User: The target is a CRM domain-containing protein from Actinomycetota.

Target sequence: MSLTGRQIRQLRKIGHHLDPVVIIGKANVGAGTVAQASESLEAHELIKCSVLDTSALTARAAADEVAKSCGAEIVQVIGRRFTLYRRSSRDDIEHIDIS

Starting nanobody, numbered sequentially: EVQLVESGGGVVQPGGSLRLSCAASGFTISKSIMYWYRQAAGIERELIASIFVQGNTNYVDSVKGRFTISRDNSENTMYLQMNSLRAEDTGLYYCAKPEYPSGGRLGSGVLPYLVWGQGTLVTVSS

Predicted structure:
Amino acid sequence: MSLTGRQIRQLRKIGHHLDPVVIIGKANVGAGTVAQASESLEAHELIKCSVLDTSALTARAAADEVAKSCGAEIVQVIGRRFTLYRRSSRDDIEHIDIS
Amino acid sequence: EVQLVESGGGVVQPGGSLRLSCAASGFTISKSIMYWYRQAAGIERELIASIFVQGNTNYVDSVKGRFTISRDNSENTMYLQMNSLRAEDTGLYYCAKPEYPSGGRLGSGVLPYLVWGQGTLVTVSS
Repeated sequence: MSLTGRQIRQLRKIGHHLDPVVIIGKANVGAGTVAQASESLEAHELIKCSVLDTSALTARAAADEVAKSCGAEIVQVIGRRFTLYRRSSRDDIEHIDIS
Repeated sequence: EVQLVESGGGVVQPGGSLRLSCAASGFTISKSIMYWYRQAAGIERELIASIFVQGNTNYVDSVKGRFTISRDNSENTMYLQMNSLRAEDTGLYYCAKPEYPSGGRLGSGVLPYLVWGQGTLVTVSS
């Protein structure tokens, strides 16, 4: 399940302009957060998440927890944001080309 | 057509166990995220357990160690094993799955919506 350095660079390029779709606040990473992240990964394969100052978690800690729970790969952690990748099981989308 | 049908609810004493089933049709359960929700009277539905496509599971704190979500892909059925039941576990239990619009662009922000079963009643009575 490991991404190569080239694949990570490609995914970072694609994800540069994404707006966060998962917001982690004072409730930290709860079951709803993990569910929202997993739904978004299934729909889009590449998602950005934001960790508010009200969270006790660092962006790295939040990324590790969400990625582990969702079975996703961490693409990037910068500041209070992180980007996750997981190939979707859907047959009706154009998958991101990371070959 | 996507359909979810819950069963296995009933009346049980505190400390007892129940196993709920969610029979799925119209899709392959192993290729979808699946949820259990519950709803006590007068309260909004609460997500309690998730099983993801890769088999990872997640639970709310109030059920961790007592409830186990699982699936049987050969029967296209999801389960919730509920142990050490408490009075506060009483409620209507629903299975659910995300459904998403076809043809969305990657990065568009389009989010899925939930498809629900009809629910099965669990009563934990002393």

Reply: Every structure and effect described here comes from computational prediction, not measurement.

User: The first step puts asparagine in place of the binder's Tyr35, a CDR1 residue that rests against target Ala35 and Glu39 and hydrogen-bonds to the latter. Does this damage the interface?

Reply: Yes, predicted binding suffers greatly, and no reliable pose emerges. Asparagine is probably too short to supply the ring's packing or reach the glutamate. The start remains the baseline.

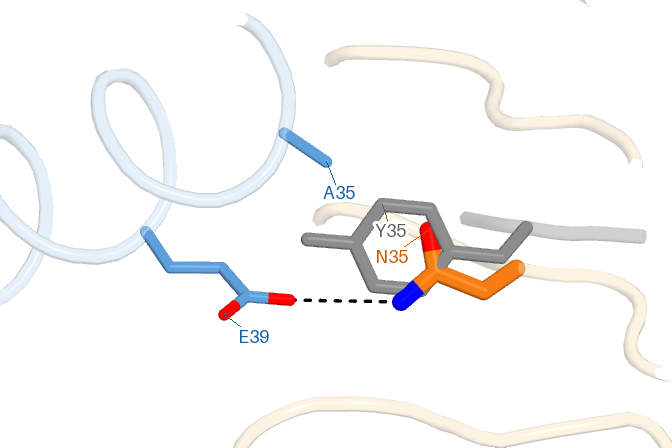
Asparagine in place of Tyr35, with the old side chain gray, the new one orange, and target Ala35 and Glu39 blue. The close-ups each come from a single predicted structure, whose polar contacts are dashed; some don't hold up in repeat predictions, and the text doesn't count them.

User: Asn58 in CDR2 lies against target Val34. How would you classify isoleucine in its place?

Reply: As sharply affinity-reducing in the prediction. The binder's placement becomes uncertain, and the old contact doesn't explain why, since isoleucine would seem to suit a valine neighbor.

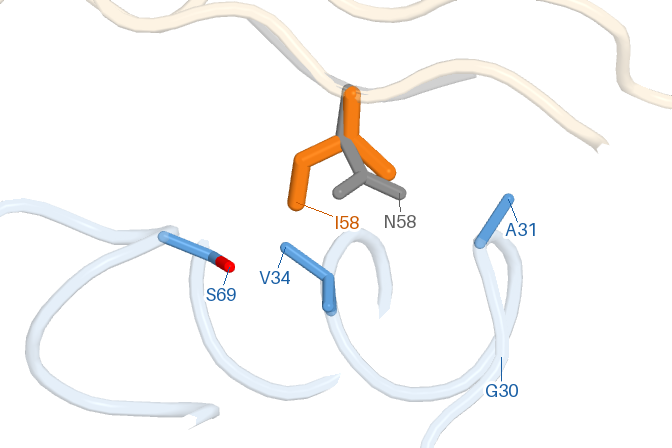
Isoleucine in place of Asn58, overlaid on the earlier pose near target Ala31, Val34 and Ser69.

User: Tyr100 in CDR3 leans on target Arg90. What does glycine in its place do to binding strength?

Reply: Predicted strength falls steeply, with no dependable pose. Glycine removes the ring that lies against the arginine and may also loosen the loop.

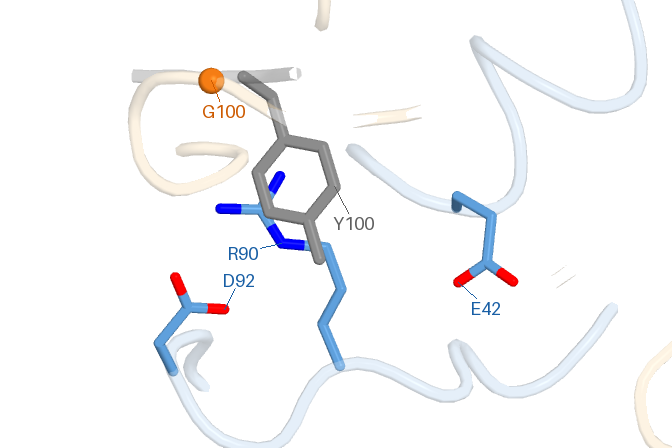
Glycine in place of Tyr100, with target Glu42, Arg90 and Asp92.

User: Take leucine in place of Ile33, which touches target Ser38 and Glu39 from CDR1, plus alanine in place of Ser102, a CDR3 residue without a steady partner. Is this a stronger binder?

Reply: No, it is predicted to be much weaker, and its contacts are unresolved. Leucine's different branching may fit the target helix poorly, but either mutation could be responsible.

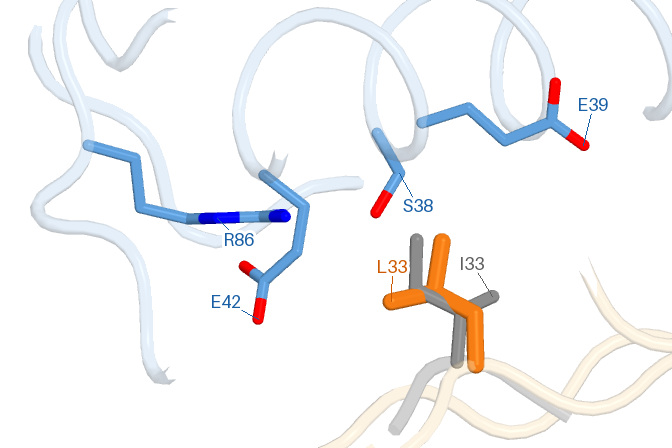
Leucine in place of Ile33, with target Ser38, Glu39 and Glu42.

User: Val110 in CDR3 has no consistent target contact. How does phenylalanine in its place rank against the baseline?

Reply: They look equivalent in predicted binding. The ring only grazes target His44, probably burying too little surface to matter, so valine stays.

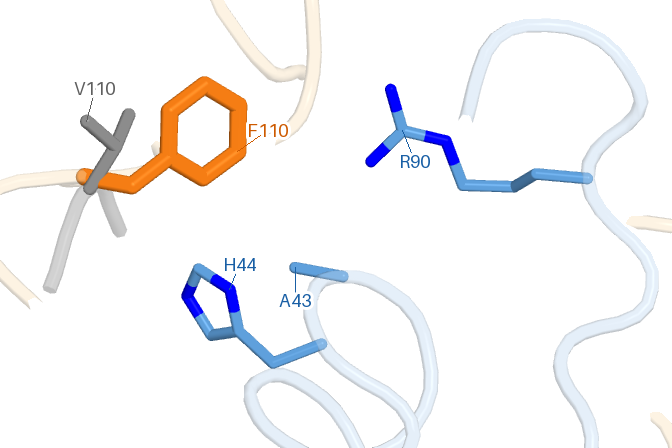
Phenylalanine in place of Val110, with target Ala43, His44 and Arg90.

User: Does aspartate in place of Ser102, that CDR3 residue with no regular partner, harm the interface?

Reply: Yes, binding is expected to suffer, and the pose becomes uncertain. No lost contact accounts for it, though the added negative charge might be unwelcome near target Asp92.

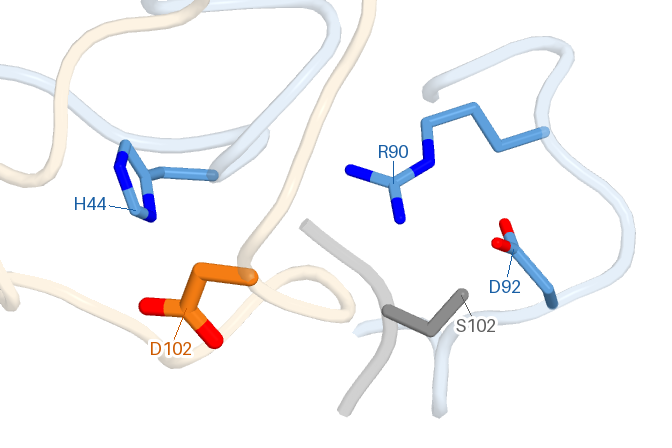
Aspartate in place of Ser102, overlaid on the earlier pose with target His44, Arg90 and Asp92.

User: Classify histidine in place of Tyr100, the CDR3 ring against target Arg90.

Reply: Strongly affinity-reducing, by prediction, with no trustworthy pose. Histidine is aromatic but smaller and more polar, so together with glycine it suggests a need for a broad, fairly hydrophobic ring.

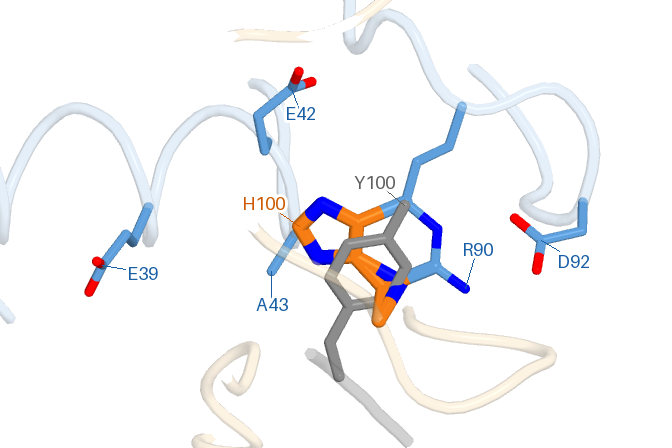
Histidine in place of Tyr100, with target Glu39, Glu42, Ala43 and Arg90.

User: Lys31 in CDR1 hydrogen-bonds through its backbone to target Ser89. What is the impact of isoleucine in its place?

Reply: Computed binding strength decreases, and the binder cannot be placed reliably. Isoleucine has the same backbone groups, so the cause may be altered loop shape or the loss of positive charge near target Asp91.

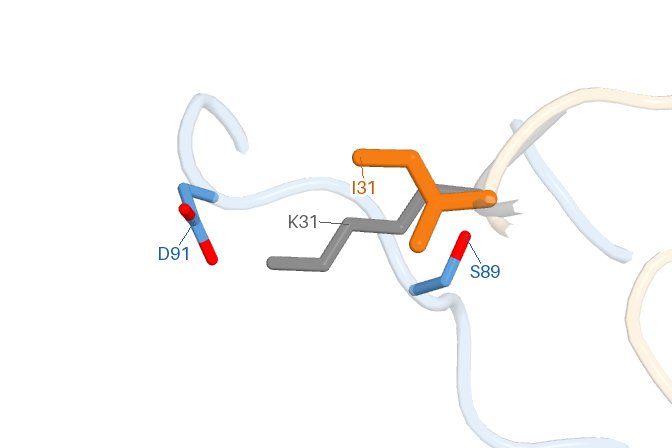
Isoleucine in place of Lys31, with target Ser89 and Asp91.

User: This step has serine in place of Tyr59 in CDR2 and glutamine in place of Arg105 in CDR3. The old residues just brush target Ala31 and His44, respectively. Is the variant stronger?

Reply: No, it is modelled as weaker, without a settled pose. Such faint contacts don't explain the loss, and the mutations' effects can't be separated. The start is still the baseline.

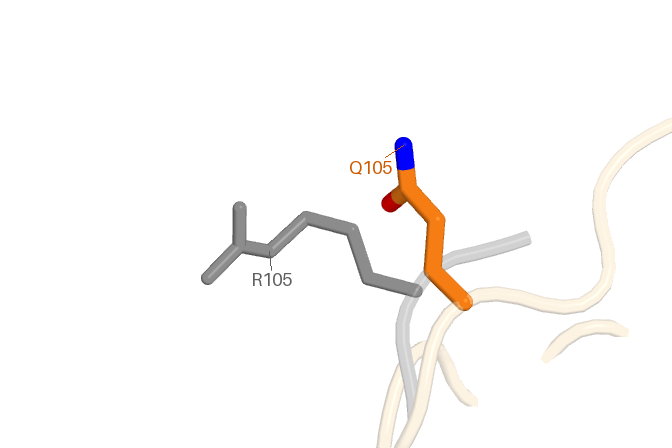
Glutamine in place of Arg105, with no target residue near enough to show.

User: Leu106 in CDR3 sits against target His44 and Ile96. Which binds more strongly, the baseline or a variant with arginine in its place?

Reply: The variant appears far stronger in the prediction and becomes the baseline. Arg106 keeps both contacts, adds target Ile93 and hydrogen-bonds to the backbone of target Glu94. Binder Ile33 also gains contact with target Glu42. Arginine's long stem probably does leucine's packing while its tip reaches a backbone carbonyl.

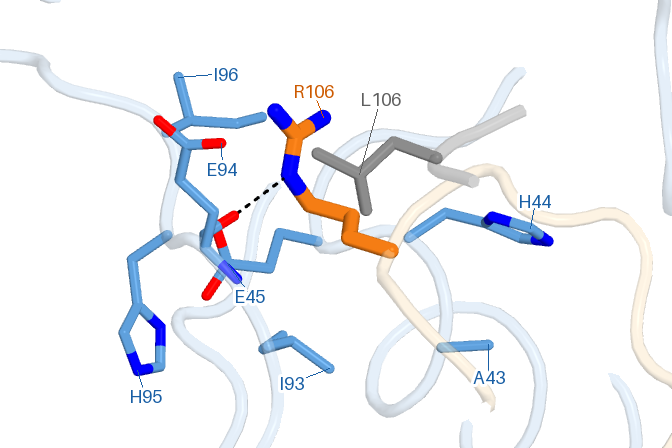
Arginine in place of Leu106, with the old binder overlaid on the new pose near target His44, Ile93, Glu94 and Ile96.

User: Gln54 in CDR2 contacts target Arg86. Does proline in its place damage the interface?

Reply: No, predicted binding benefits, and proline joins Arg106 in the baseline. It still meets target Arg86 and now touches Gly71 too. Its compact ring may fit closely against the glycine while steadying the CDR2 turn.

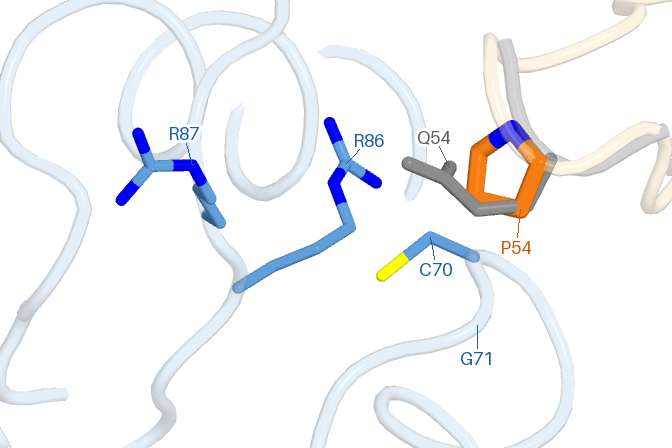
Proline in place of Gln54, with target Gly71 and Arg86.

User: Phe52 in CDR2 now covers target Val34, Ala35, Ser38, Ser69 and Cys70. Binder Tyr100 meets target Glu42, Ala43 and Arg90 and hydrogen-bonds to the Glu39 backbone. Classify leucine in place of Phe52 together with arginine in place of Tyr100.

Reply: Severely affinity-reducing, as computed, leaving no credible pose. Leucine may underfill the patch between the helices, and arginine may repel target Arg90, but neither effect is isolated.

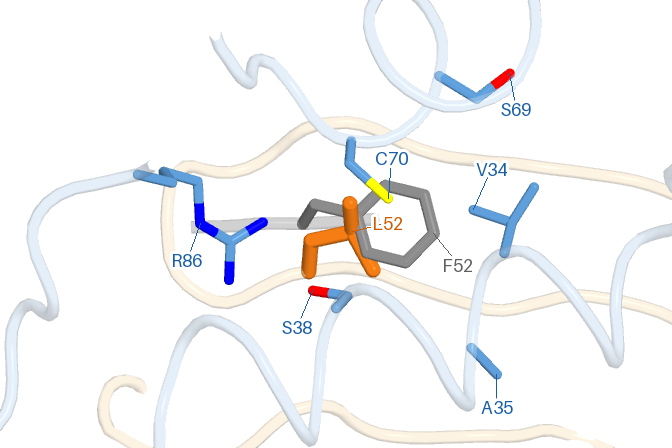
Leucine in place of Phe52, with target Val34, Ala35, Ser38, Ser69 and Cys70.

User: Asn56 in CDR2 hydrogen-bonds to the backbone of target Lys68 and touches Ser69 and Cys70, while Pro98 in CDR3 rests on target Glu39. What follows from serine in place of Asn56 plus tyrosine in place of Pro98?

Reply: Predicted binding strength drops sharply, and the binder shifts. Ser56 only skims target Gln36, while Tyr98 meets target Leu18, Val21 and His44 and hydrogen-bonds to the Asp19 backbone. Binder Phe52 loses target Ala35, Ser69 and Cys70. Tyrosine's bulk, serine's shorter reach or both may displace the binder, and the new contacts apparently don't compensate.

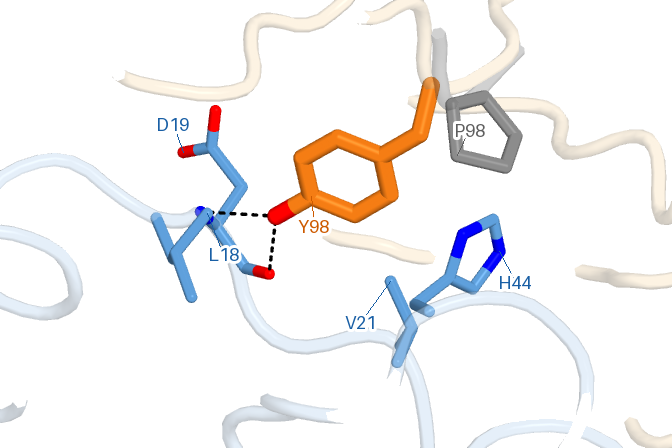
Tyrosine in place of Pro98, with the old binder overlaid on the new pose near target Leu18, Asp19, Val21 and His44.

User: Consider phenylalanine in place of Tyr100 and glutamate in place of Pro101, both in CDR3. The tyrosine bonds to target Glu39's backbone and lies against Glu42, Ala43 and Arg90, which the proline hardly reaches. Is this stronger than the baseline?

Reply: Yes, it is predicted to be stronger, and both mutations carry forward. Phe100 keeps the packing without the hydrogen bond, Glu101 lightly touches target Arg90 and Asp92, and binder Val53 regains contact with target Ser89. The hydroxyl seems dispensable here, and glutamate may attract Arg90 or relax the loop, but the credit belongs to the pair.

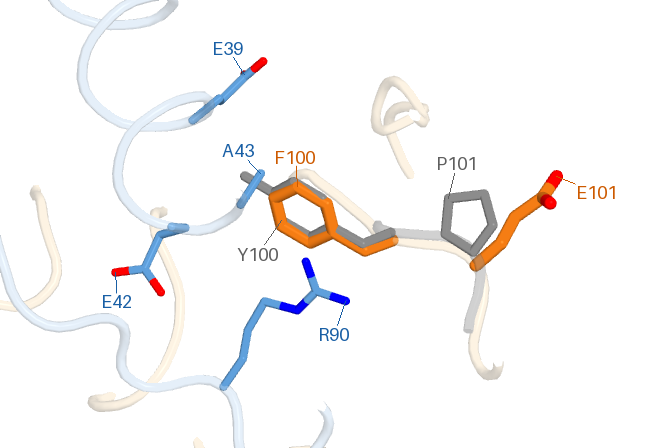
Phenylalanine in place of Tyr100 and glutamate in place of Pro101, with target Glu39, Glu42, Ala43 and Arg90.

User: Rank isoleucine in place of Asn56 plus tyrosine in place of Phe100 against this baseline. The asparagine bonds to target Lys68's backbone and touches Cys70, and the phenylalanine meets target Glu42, Ala43 and Arg90.

Reply: The baseline is expected to bind far more strongly. Ile56 makes only glancing contact with target Lys68 through Gly71. Tyr100 recovers the bond to target Glu39 but loses Glu42, while binder Phe52 and Pro54 lose target Ser69 and Arg86, respectively. Since earlier baselines tolerate tyrosine, isoleucine's inability to replace asparagine's hydrogen bond is the likelier cause, though it isn't tested alone.

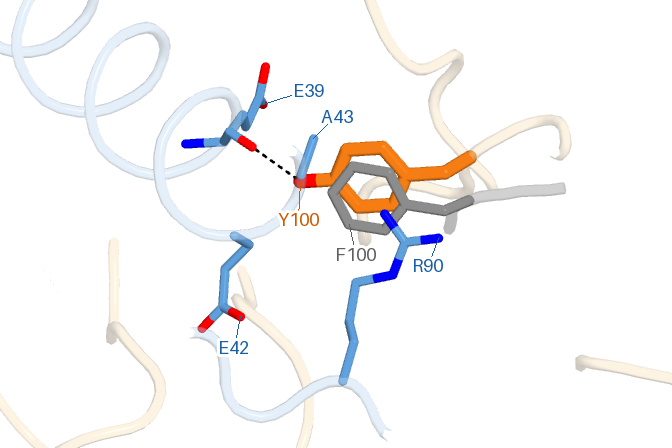
Tyrosine in place of Phe100, with target Glu39, Glu42, Ala43 and Arg90.

User: Does arginine in place of Phe52, the CDR2 ring spanning target Val34, Ala35, Ser38, Ser69 and Cys70, hurt the interface?

Reply: Yes, modelled binding suffers badly, and no convincing pose remains. This uncharged patch probably suits a flat hydrophobic ring and offers little compensation for burying a charge.

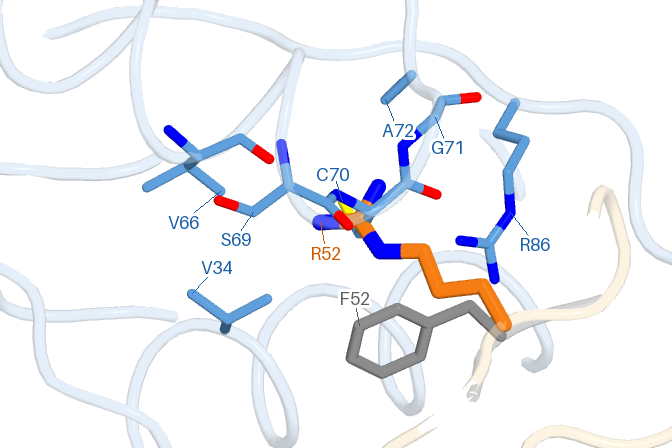
Arginine in place of Phe52, overlaid on the earlier pose near target Val34, Ser69, Cys70 and Arg86.

User: Ile33 in CDR1 nestles against target Ser38, Glu39 and Glu42. How does histidine in its place classify?

Reply: As affinity-reducing in the prediction. His33 keeps those neighbors and hydrogen-bonds to both the side chain and backbone of Ser38. However, binder Lys31 loses its bond to target Ser89, and Phe52 loses target Ser69 and Cys70. Accommodating the ring seems to cost more elsewhere than it gains locally.

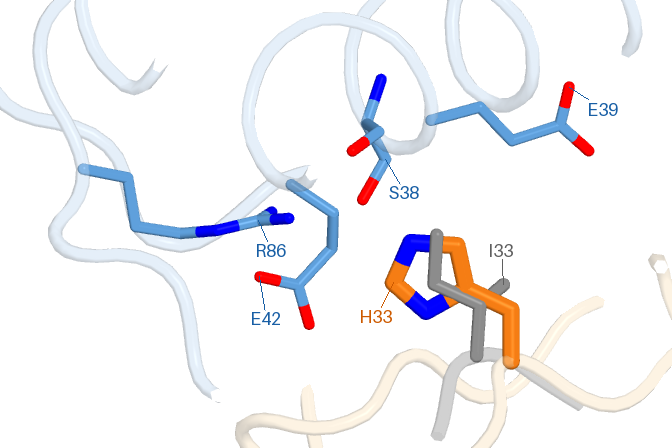
Histidine in place of Ile33, with target Ser38, Glu39 and Glu42.

User: What is the effect of glutamine in place of Asn58, which touches target Val34, together with leucine in place of Phe100, which meets target Glu42, Ala43 and Arg90?

Reply: Computed binding strength decreases greatly, with no clear pose, so the baseline stands. Glutamine may be too long, and leucine lacks the ring's flat face. Both ideas fit earlier steps, but the blame can't be divided.

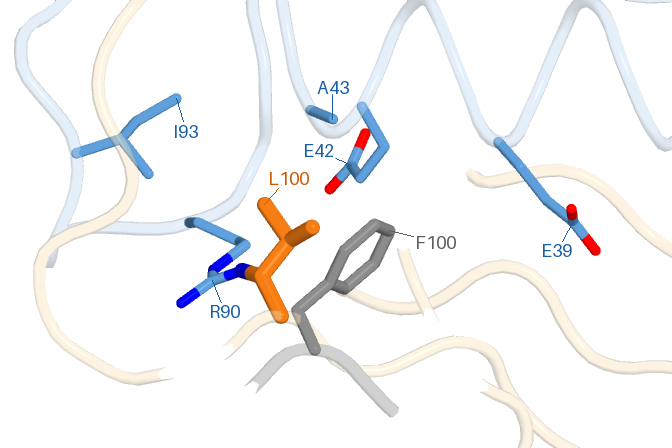
Leucine in place of Phe100, with target Glu42, Ala43 and Arg90.

User: Which design is best overall?

Reply: The one carrying Pro54, Phe100, Glu101 and Arg106, which has a confidently modelled interface and is predicted to bind far better than the start.

Its sequence: EVQLVESGGGVVQPGGSLRLSCAASGFTISKSIMYWYRQAAGIERELIASIFVPGNTNYVDSVKGRFTISRDNSENTMYLQMNSLRAEDTGLYYCAKPEFESGGRRGSGVLPYLVWGQGTLVTVSS

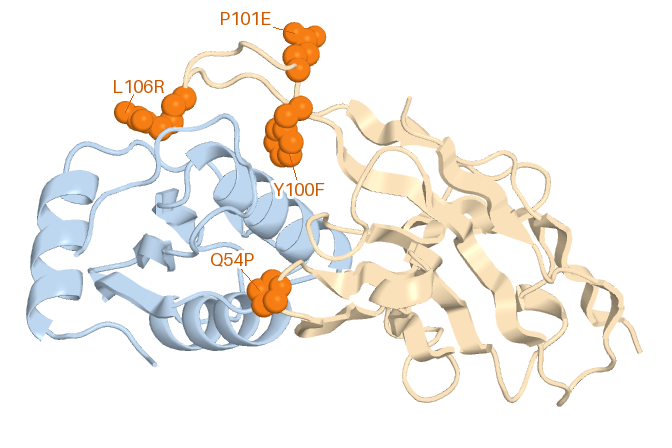
The whole final complex, with the target pale blue, the binder pale orange and side chains that differ from the start as orange spheres.

User: What does this target want from a binder?

Reply: The predictions favor aromatic rings against its helices: binder Tyr35 bonding to target Glu39, Phe52 on the patch around target Val34 and Cys70, and phenylalanine or tyrosine at 100 beside target Ala43 and Arg90. They also favor side chains that hydrogen-bond to the target's backbone, Asn56 to Lys68 and Arg106 to Glu94, with compact packing from binder Ile33, Pro54, Asn58 and Pro98. The case for Asn56, Pro98 and Glu101 rests on paired mutations.

They disfavor shrinking those rings, placing a positive charge at binder position 52, and adding bulk that gains local contacts while pulling CDR2 away. Even positions with little side-chain contact need care, since isoleucine at 31 and aspartate at 102 both weaken predicted binding.